The target is DNA-directed RNA polymerase subunit omega from Pseudomonadota.

Target sequence: MARITVDDCLKMIPNRFDMTMAATARARQIAIGSTPMVDAARDKPTVIALRELAKGKVGLEILNTIR

Starting antibody Fv, with each chain numbered sequentially: VH: EVQLVQSGAEVKKPGSSVKVSCKASGYTFNYNYISWVRQAPGQGLEWMGVIDPKYGTTNYAQKFQGRVTITADESTSTAYMELSSLRSEDTAVYYCARAQFGGYYDLKYWGQGTLVTVSS VL: NFMLTQPHSVSESPGKTVTISCTRSSGSISNDDVQWYQQRPGSAPTTVIYEGNKRPSGVPDRFSGSIDSSSNSASLTISGLKTEDEADYYCQSADFSNRELVFGGGTKLTVL

In silico complex, binder last:
Amino acid sequence: MARITVDDCLKMIPNRFDMTMAATARARQIAIGSTPMVDAARDKPTVIALRELAKGKVGLEILNTIR
Amino acid sequence: EVQLVQSGAEVKKPGSSVKVSCKASGYTFNYNYISWVRQAPGQGLEWMGVIDPKYGTTNYAQKFQGRVTITADESTSTAYMELSSLRSEDTAVYYCARAQFGGYYDLKYWGQGTLVTVSS
Amino acid sequence: NFMLTQPHSVSESPGKTVTISCTRSSGSISNDDVQWYQQRPGSAPTTVIYEGNKRPSGVPDRFSGSIDSSSNSASLTISGLKTEDEADYYCQSADFSNRELVFGGGTKLTVL
């Protein structure tokens, strides 16, 4: 399993603030029970969210869910 | 509902350019990537590239690098694909497509396709 | 850089089961990264399987998908074949290193 970097996520959401907000929102969803869109691999919700962003499973549309 | 409606068929001469439009509705345009995929007659699907409308950033398949330009206009919720230096082998149906979620690696919603014919 | 290889054509009788394979040439194939599209003549592709084995709403449960890690392949299985299933089928994955989509070459399904 390849390690995910912040640079990999920034290629998908090229603004660090927007990327962090999306990852945080998604990590919260996973922490409260939403099904991961990648193999969880015993990772923490924050790591799972970053892997999802890097694989394009999540993008800016997640920001609609924090309103 | 999410809809992608493309511009009409075009006939072009070799060496010219074509610009196909894709008008999106039913979602927040800037929140989702738009990919372009083409299909030559009797052939398979071929991914050309993608745009992130919010940032204007693009990624093109290597085969089309230098000939394709993908743009987006938020005010009209419309993406565009321009292919230059057309050759007869560029005759194809061109589709725009959007993923179900925020990336672009799974294409859920497709436009109806635009036939571009390149002939002399 | 990898390729997805599908048989050019498959055929089977109504009511029977067909399986279409999709073999990845390098790197490991993964459930969360395989889509299957159906395309009827004159129409845009539609998703019949996403993330290896999931069906979108409205897709009959006779369509199923699976992954075989040992052969590095995905499969689309259609049971109870109907004449309306006659179409072209494409598998698709992502090249995450280059952030590109990769389609298989397509398989023409004929229902005899």

All the structures and binding effects here are computed, not measured.

## Variant 1: light-chain A94F

With light-chain A94F, predicted binding deteriorates relative to the starting design, our first parent sequence. The alanine sits in CDR-L3 and makes no consistent contact with the target. The phenylalanine version cannot be placed reliably on the target, so there are no new contacts to explain the loss.

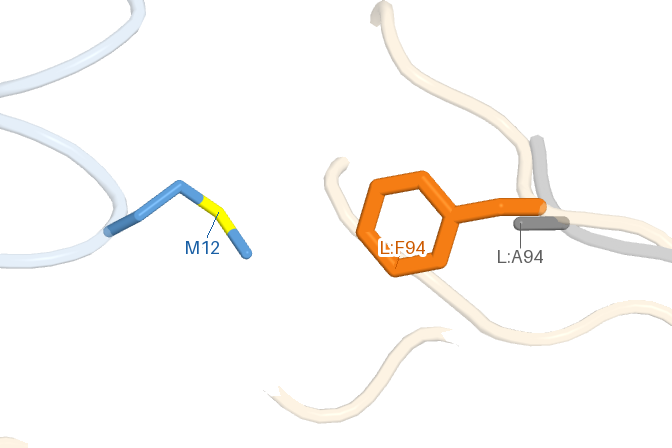
Light-chain A94F near target M12, with the old side chain in gray, the new one in orange and the target in blue. Each close-up shows one of several predicted models, with close polar atoms joined by dashes; a bond that most other predictions lack is treated as absent in the text.

## Variant 2: heavy-chain K54S

After heavy-chain K54S, the antibody is expected to bind more loosely. This CDR-H2 lysine forms a salt bridge with target D18 and rests against target L60. The variant's binding geometry is uncertain, but a short, neutral serine probably replaces neither the charge nor the long carbon chain.

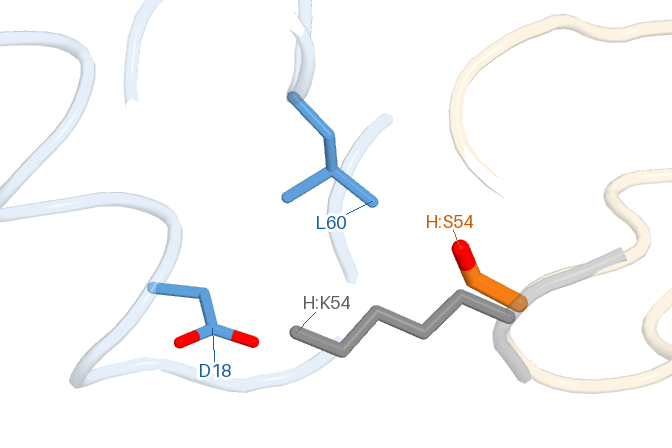
Heavy-chain K54S beside target D18 and L60.

## Variant 3: light-chain R99F

Light-chain R99F, assessed against the target, shows a large loss in predicted affinity. The CDR-L3 arginine lies against target K11 and M12. No dependable complex emerges with phenylalanine, so we can only infer that a rigid, nonpolar ring is a poor substitute for a flexible, charged side chain here.

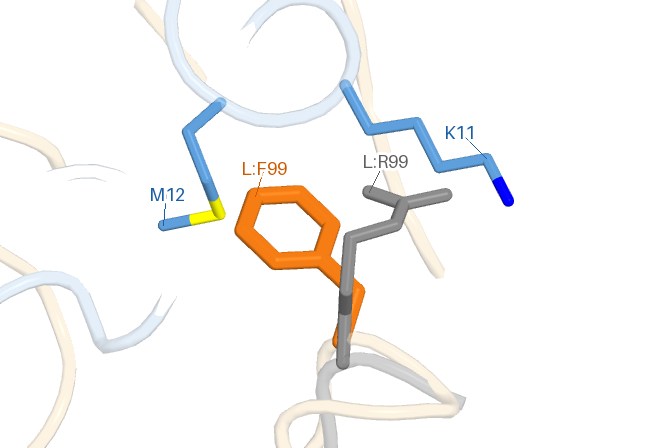
Light-chain R99F, overlaid on the parent's pose, with target K11 and M12.

## Variant 4: heavy-chain D52N

With heavy-chain D52N, predicted binding improves. The CDR-H2 aspartate only grazes target M12 and P14, whereas asparagine hydrogen-bonds to the M12 backbone. A plausible reason is that its amide can donate a hydrogen bond, which a charged aspartate cannot.

Heavy-chain Y104 and Y105 also gain backbone hydrogen bonds with target G56, although light-chain E51 loses its salt bridge to target K57. This variant becomes the parent sequence.

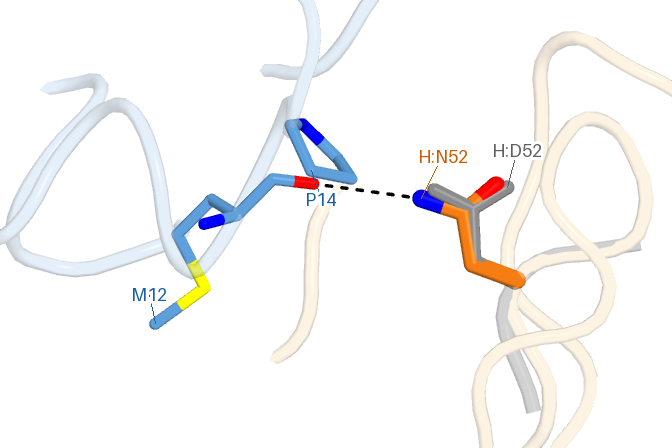
Heavy-chain D52N next to target M12 and P14.

## Variant 5: heavy-chain G103A

After heavy-chain G103A, the antibody is predicted to bind more loosely. This CDR-H3 glycine skims the target loop from G56 to G59. Alanine presses against target G56 and forms a backbone hydrogen bond with it.

Losses elsewhere may outweigh that gain. Heavy-chain T28 and N32 give up their hydrogen bonds to target N64 and E61, respectively, and heavy-chain F101 leaves target V58.

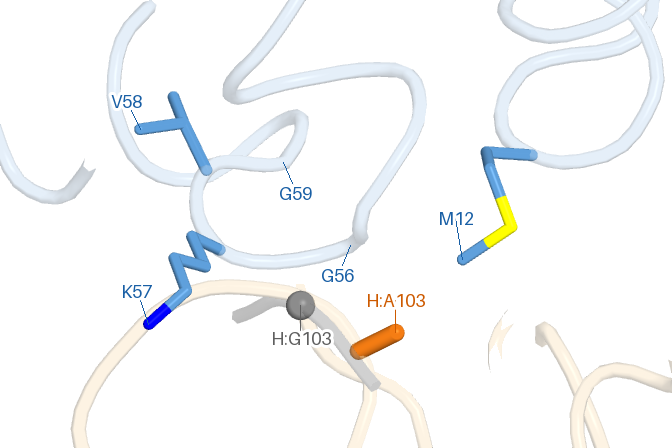
Heavy-chain G103A with target M12 and the G56 to G59 loop.

## Variant 6: heavy-chain Y31N

Heavy-chain Y31N shows essentially no change in predicted affinity. The CDR-H1 tyrosine lies across target L60, E61, L63 and N64, and asparagine keeps only E61. The hydrogen bonds from heavy-chain T28 and N32 also disappear. CDR-H3 may compensate, since heavy-chain G103 bonds to the target G56 backbone and heavy-chain Y105 settles against target M12 and K55. The parent sequence stays.

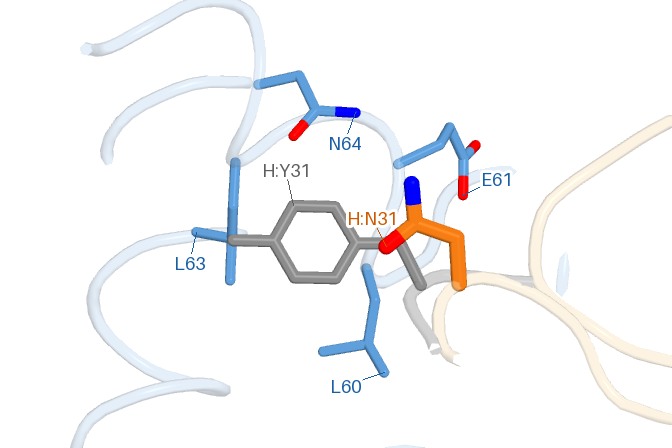
Heavy-chain Y31N against target L60, E61, L63 and N64.

## Variant 7: heavy-chain F101G

With heavy-chain F101G, predicted binding holds about steady. The CDR-H3 phenylalanine contacts target M37 and V58 and shares a backbone hydrogen bond with target G59, while glycine merely brushes target K57 and E61. New backbone bonds from heavy-chain G102 and G103 to target E61 and G56 may offset the missing ring. The substitution is not carried forward.

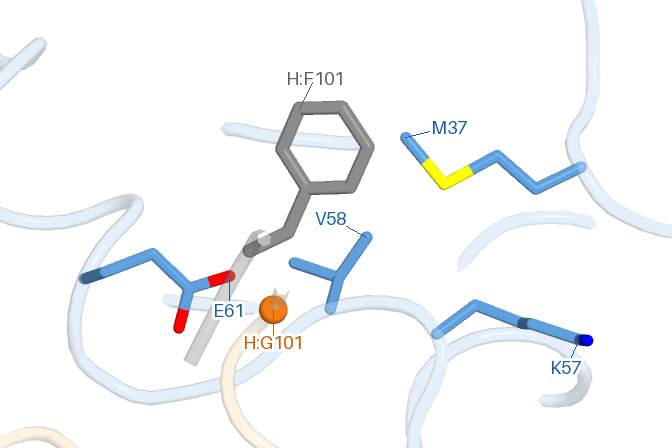
Heavy-chain F101G with target M37, K57, V58 and E61.

## Variant 8: heavy-chain G103P

After heavy-chain G103P, the antibody is expected to bind much as before. Proline turns glycine's glancing contact into packing against target G56. Heavy-chain G102 gains a backbone bond with target K57, and light-chain R99 a salt bridge with target D8, while heavy-chain Y31 and N32 lose contacts with target E61. The changes appear to cancel, and the parent sequence is retained.

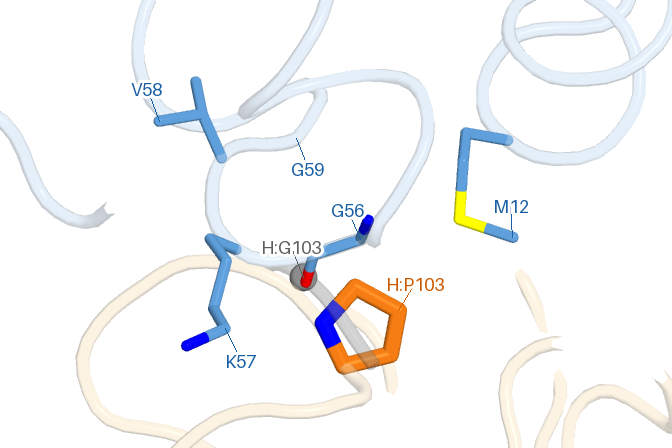
Heavy-chain G103P alongside target M12 and G56 to G59.

## Variant 9: heavy-chain G103N

Heavy-chain G103N brings a loss in computed affinity. Asparagine engages target G56 more closely than glycine does, bonding to its backbone through both main chain and side chain. However, heavy-chain F101 comes away from target M37 and V58, and heavy-chain N32 loses its bond to target E61. As with alanine, a local gain seems to come at the expense of other contacts.

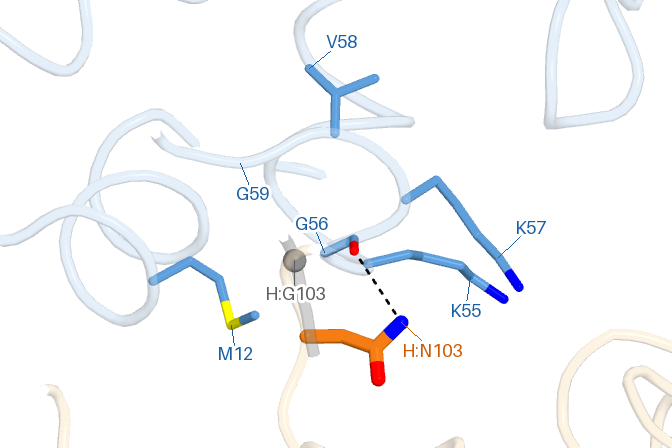
Heavy-chain G103N near target M12 and K55 to G59.

## Variant 10: light-chain A94F

With light-chain A94F, now on a parent sequence carrying heavy-chain D52N, predicted binding improves. Where alanine has no lasting contact, the ring rests against target K55, whose carbon chain offers a nonpolar surface. Light-chain D32 and R99 gain salt bridges to target K57 and D8, though the arginine also approaches the like charge of target K11.

Only heavy-chain D52N separates this from variant 1, so it may settle the complex in a way that accommodates the ring. This variant becomes the parent sequence.

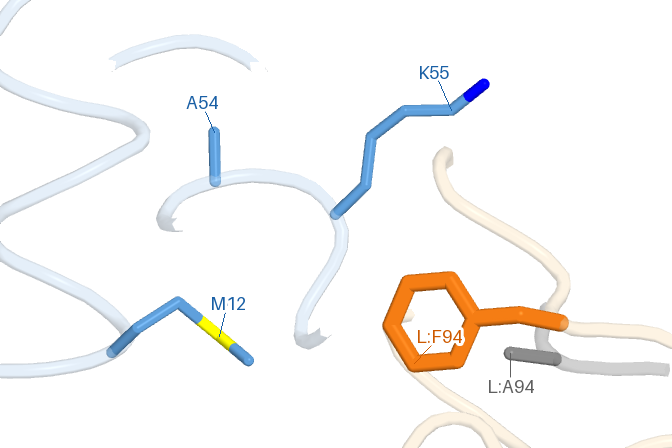
Light-chain A94F with target M12, A54 and K55.

## Variant 11: heavy-chain Y105R

After heavy-chain Y105R, the antibody is predicted to bind far more loosely. The CDR-H3 tyrosine lies against target G56 and K57, with a backbone bond to G56. Arginine instead contacts target K55 and bonds to its backbone, and CDR-H1 loses hydrogen bonds to target E61 and N64. Adding positive charge beside the target's K55 and K57 is probably unfavorable.

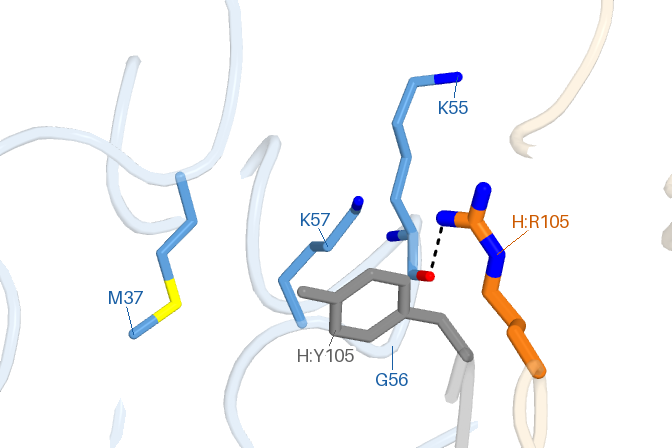
Heavy-chain Y105R with target M37, K55, G56 and K57.

## Variant 12: light-chain F96L

Light-chain F96L gives no real change in predicted affinity. The CDR-L3 phenylalanine touches target I4, D8, A54 and K55, while leucine reaches only K55. That suggests a smaller hydrophobic side chain is enough and the ring's extra reach adds little. The parent sequence keeps phenylalanine.

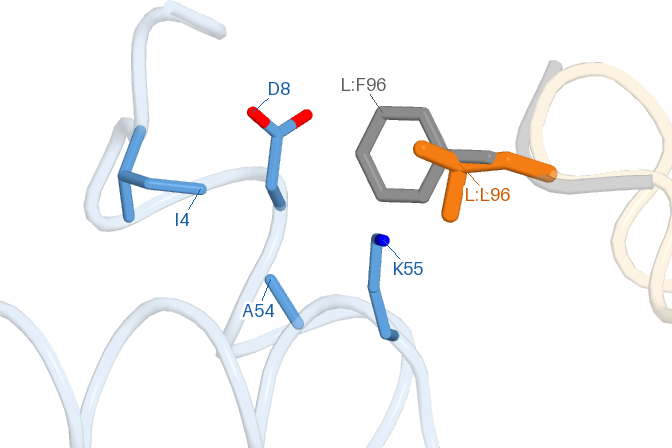
Light-chain F96L among target I4, D8, A54 and K55.

## Variant 13: heavy-chain Y105D

With heavy-chain Y105D, predicted binding improves. Aspartate preserves tyrosine's backbone bond to target G56 and its packing against G56 and K57, and adds a salt bridge to K57. Light-chain D32 gives up its own bridge to that lysine but stays against it.

Together with the arginine result, this points to charge: the target's lysine-bearing loop appears to prefer an acidic partner. This variant becomes the parent sequence.

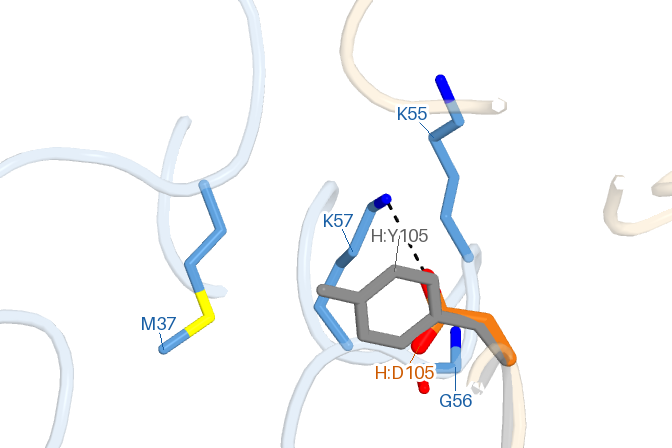
Heavy-chain Y105D with target M37, K55, G56 and K57.

## Variant 14: heavy-chain Y33K

After heavy-chain Y33K, the antibody is expected to bind much more loosely. Both residues hydrogen-bond from CDR-H1 to the target M12 backbone, so that contact does not explain the drop. Nearby, heavy-chain T28 and N32 lose their bonds to target N64 and E61, and heavy-chain Y31 leaves target L63. Replacing a ring with a flexible, charged chain may unsettle CDR-H1.

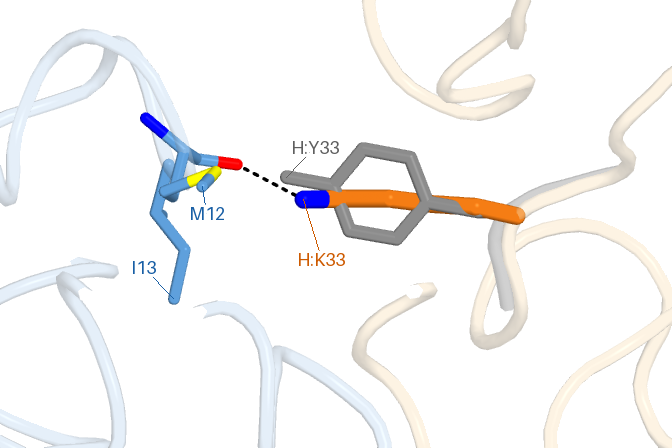
Heavy-chain Y33K beside target M12 and I13.

## Variant 15: heavy-chain G102N

Heavy-chain G102N shows a large loss in computed affinity. This CDR-H3 glycine passes lightly over target V58 to E61. The asparagine variant has no trustworthy placement, leaving the cause open. There may be no room for a side chain, or the loop may need a backbone shape that glycine adopts more easily.

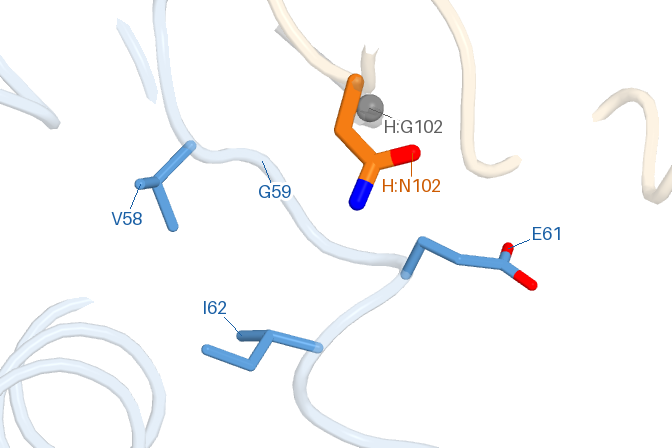
Heavy-chain G102N near target V58, G59, E61 and I62.

## Variant 16: heavy-chain G103Y

With heavy-chain G103Y, predicted binding deteriorates sharply. Tyrosine touches much more than glycine does, reaching target M12, I13, G56 and G59 and making a backbone bond with G56. Yet heavy-chain D105 loses its own backbone bond to that residue, and heavy-chain T28 its bond to target N64. The bulky ring plausibly displaces CDR-H3 from a better arrangement.

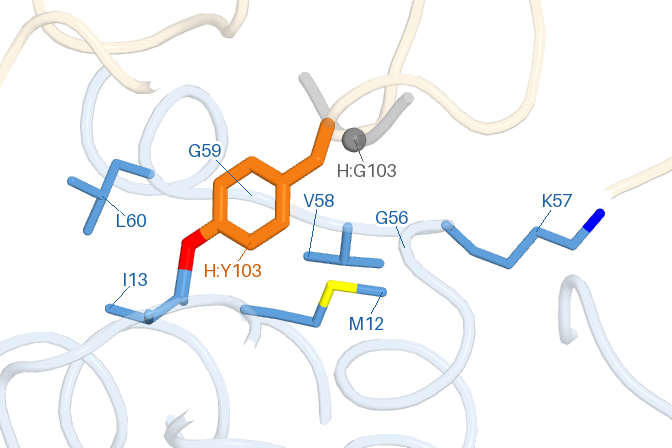
Heavy-chain G103Y with target M12, I13 and G56 to L60.

## Variant 17: heavy-chain Y31S

After heavy-chain Y31S, the antibody is predicted to bind more loosely. Serine keeps tyrosine's contacts with target E61 and hydrogen-bonds to target N64, but no longer covers target L60 and L63. The bonds from heavy-chain T28 and N32 go too.

Asparagine has similar losses in variant 6 without a penalty. The difference may lie in that variant's extra CDR-H3 contacts or its earlier parent sequence.

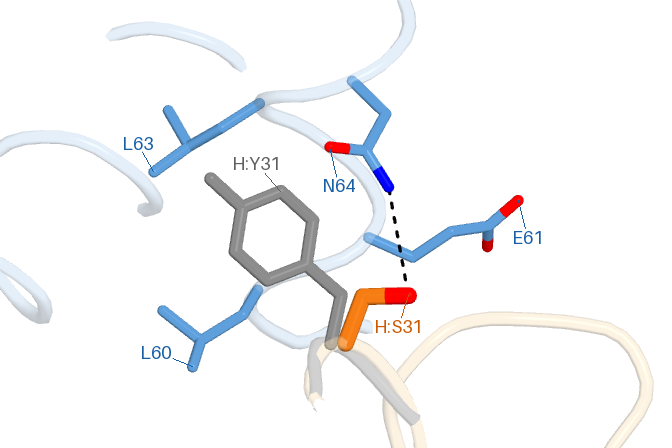
Heavy-chain Y31S against target L60, E61, L63 and N64.

## Variant 18: light-chain D32G

Light-chain D32G brings a large loss in predicted affinity. The CDR-L1 aspartate forms a salt bridge with target K55, sits against target V38 and K57, and bonds to K57 through its own backbone. Glycine maintains none of this. Light-chain D33 picks up a salt bridge with target K57, but that is apparently too little to replace the missing acid.

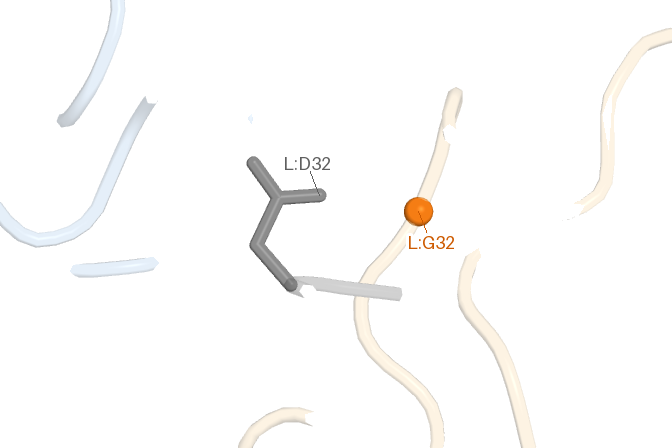
Light-chain D32G, with the parent antibody overlaid on the variant's pose and no target residue close enough to draw.

## The best design and what the target favors

The best design is variant 13, which combines heavy-chain D52N+Y105D with light-chain A94F. It is predicted to bind far better than the starting design, and its interface is modelled with confidence.

Its sequence: VH: EVQLVQSGAEVKKPGSSVKVSCKASGYTFNYNYISWVRQAPGQGLEWMGVINPKYGTTNYAQKFQGRVTITADESTSTAYMELSSLRSEDTAVYYCARAQFGGYDDLKYWGQGTLVTVSS VL: NFMLTQPHSVSESPGKTVTISCTRSSGSISNDDVQWYQQRPGSAPTTVIYEGNKRPSGVPDRFSGSIDSSSNSASLTISGLKTEDEADYYCQSFDFSNRELVFGGGTKLTVL

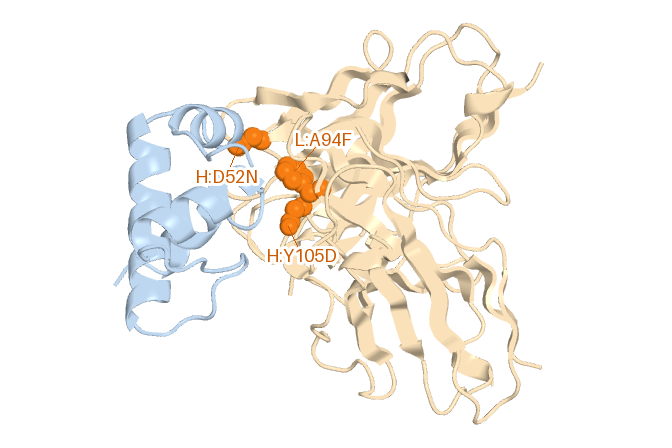
The whole final complex, with the target in pale blue, the antibody in pale orange and the side chains that differ from the start as orange spheres.

The predictions favor acidic side chains around target K55 and K57. Light-chain D32 and D33 pair with the first lysine and heavy-chain D105 with the second. A ring at light-chain 94 adds packing against target K55, but helps only once heavy-chain N52 is present.

At target M12, they favor neutral hydrogen-bond donors, supplied by heavy-chain Y33 and N52. Target D18 is matched by the positive charge of heavy-chain K54 and a hydrogen bond from heavy-chain Y55. Along the target helix from L60 to N64, heavy-chain Y31 provides broad packing while heavy-chain T28 and N32 provide polar contacts.

In CDR-H3, the predictions favor glycine at heavy-chain 102 and glycine or proline at 103, with the backbones of 104 and 105 bonded to target G56. The rings at heavy-chain 101 and light-chain 96 look replaceable.

The substitutions to avoid most are those that put positive charge at heavy-chain 33 or 105, asparagine at heavy-chain 102, a ring at heavy-chain 103 or light-chain 99, or glycine at light-chain 32. Extra contacts at one position are no guarantee of better predicted binding, because the rest of the interface often shifts in response.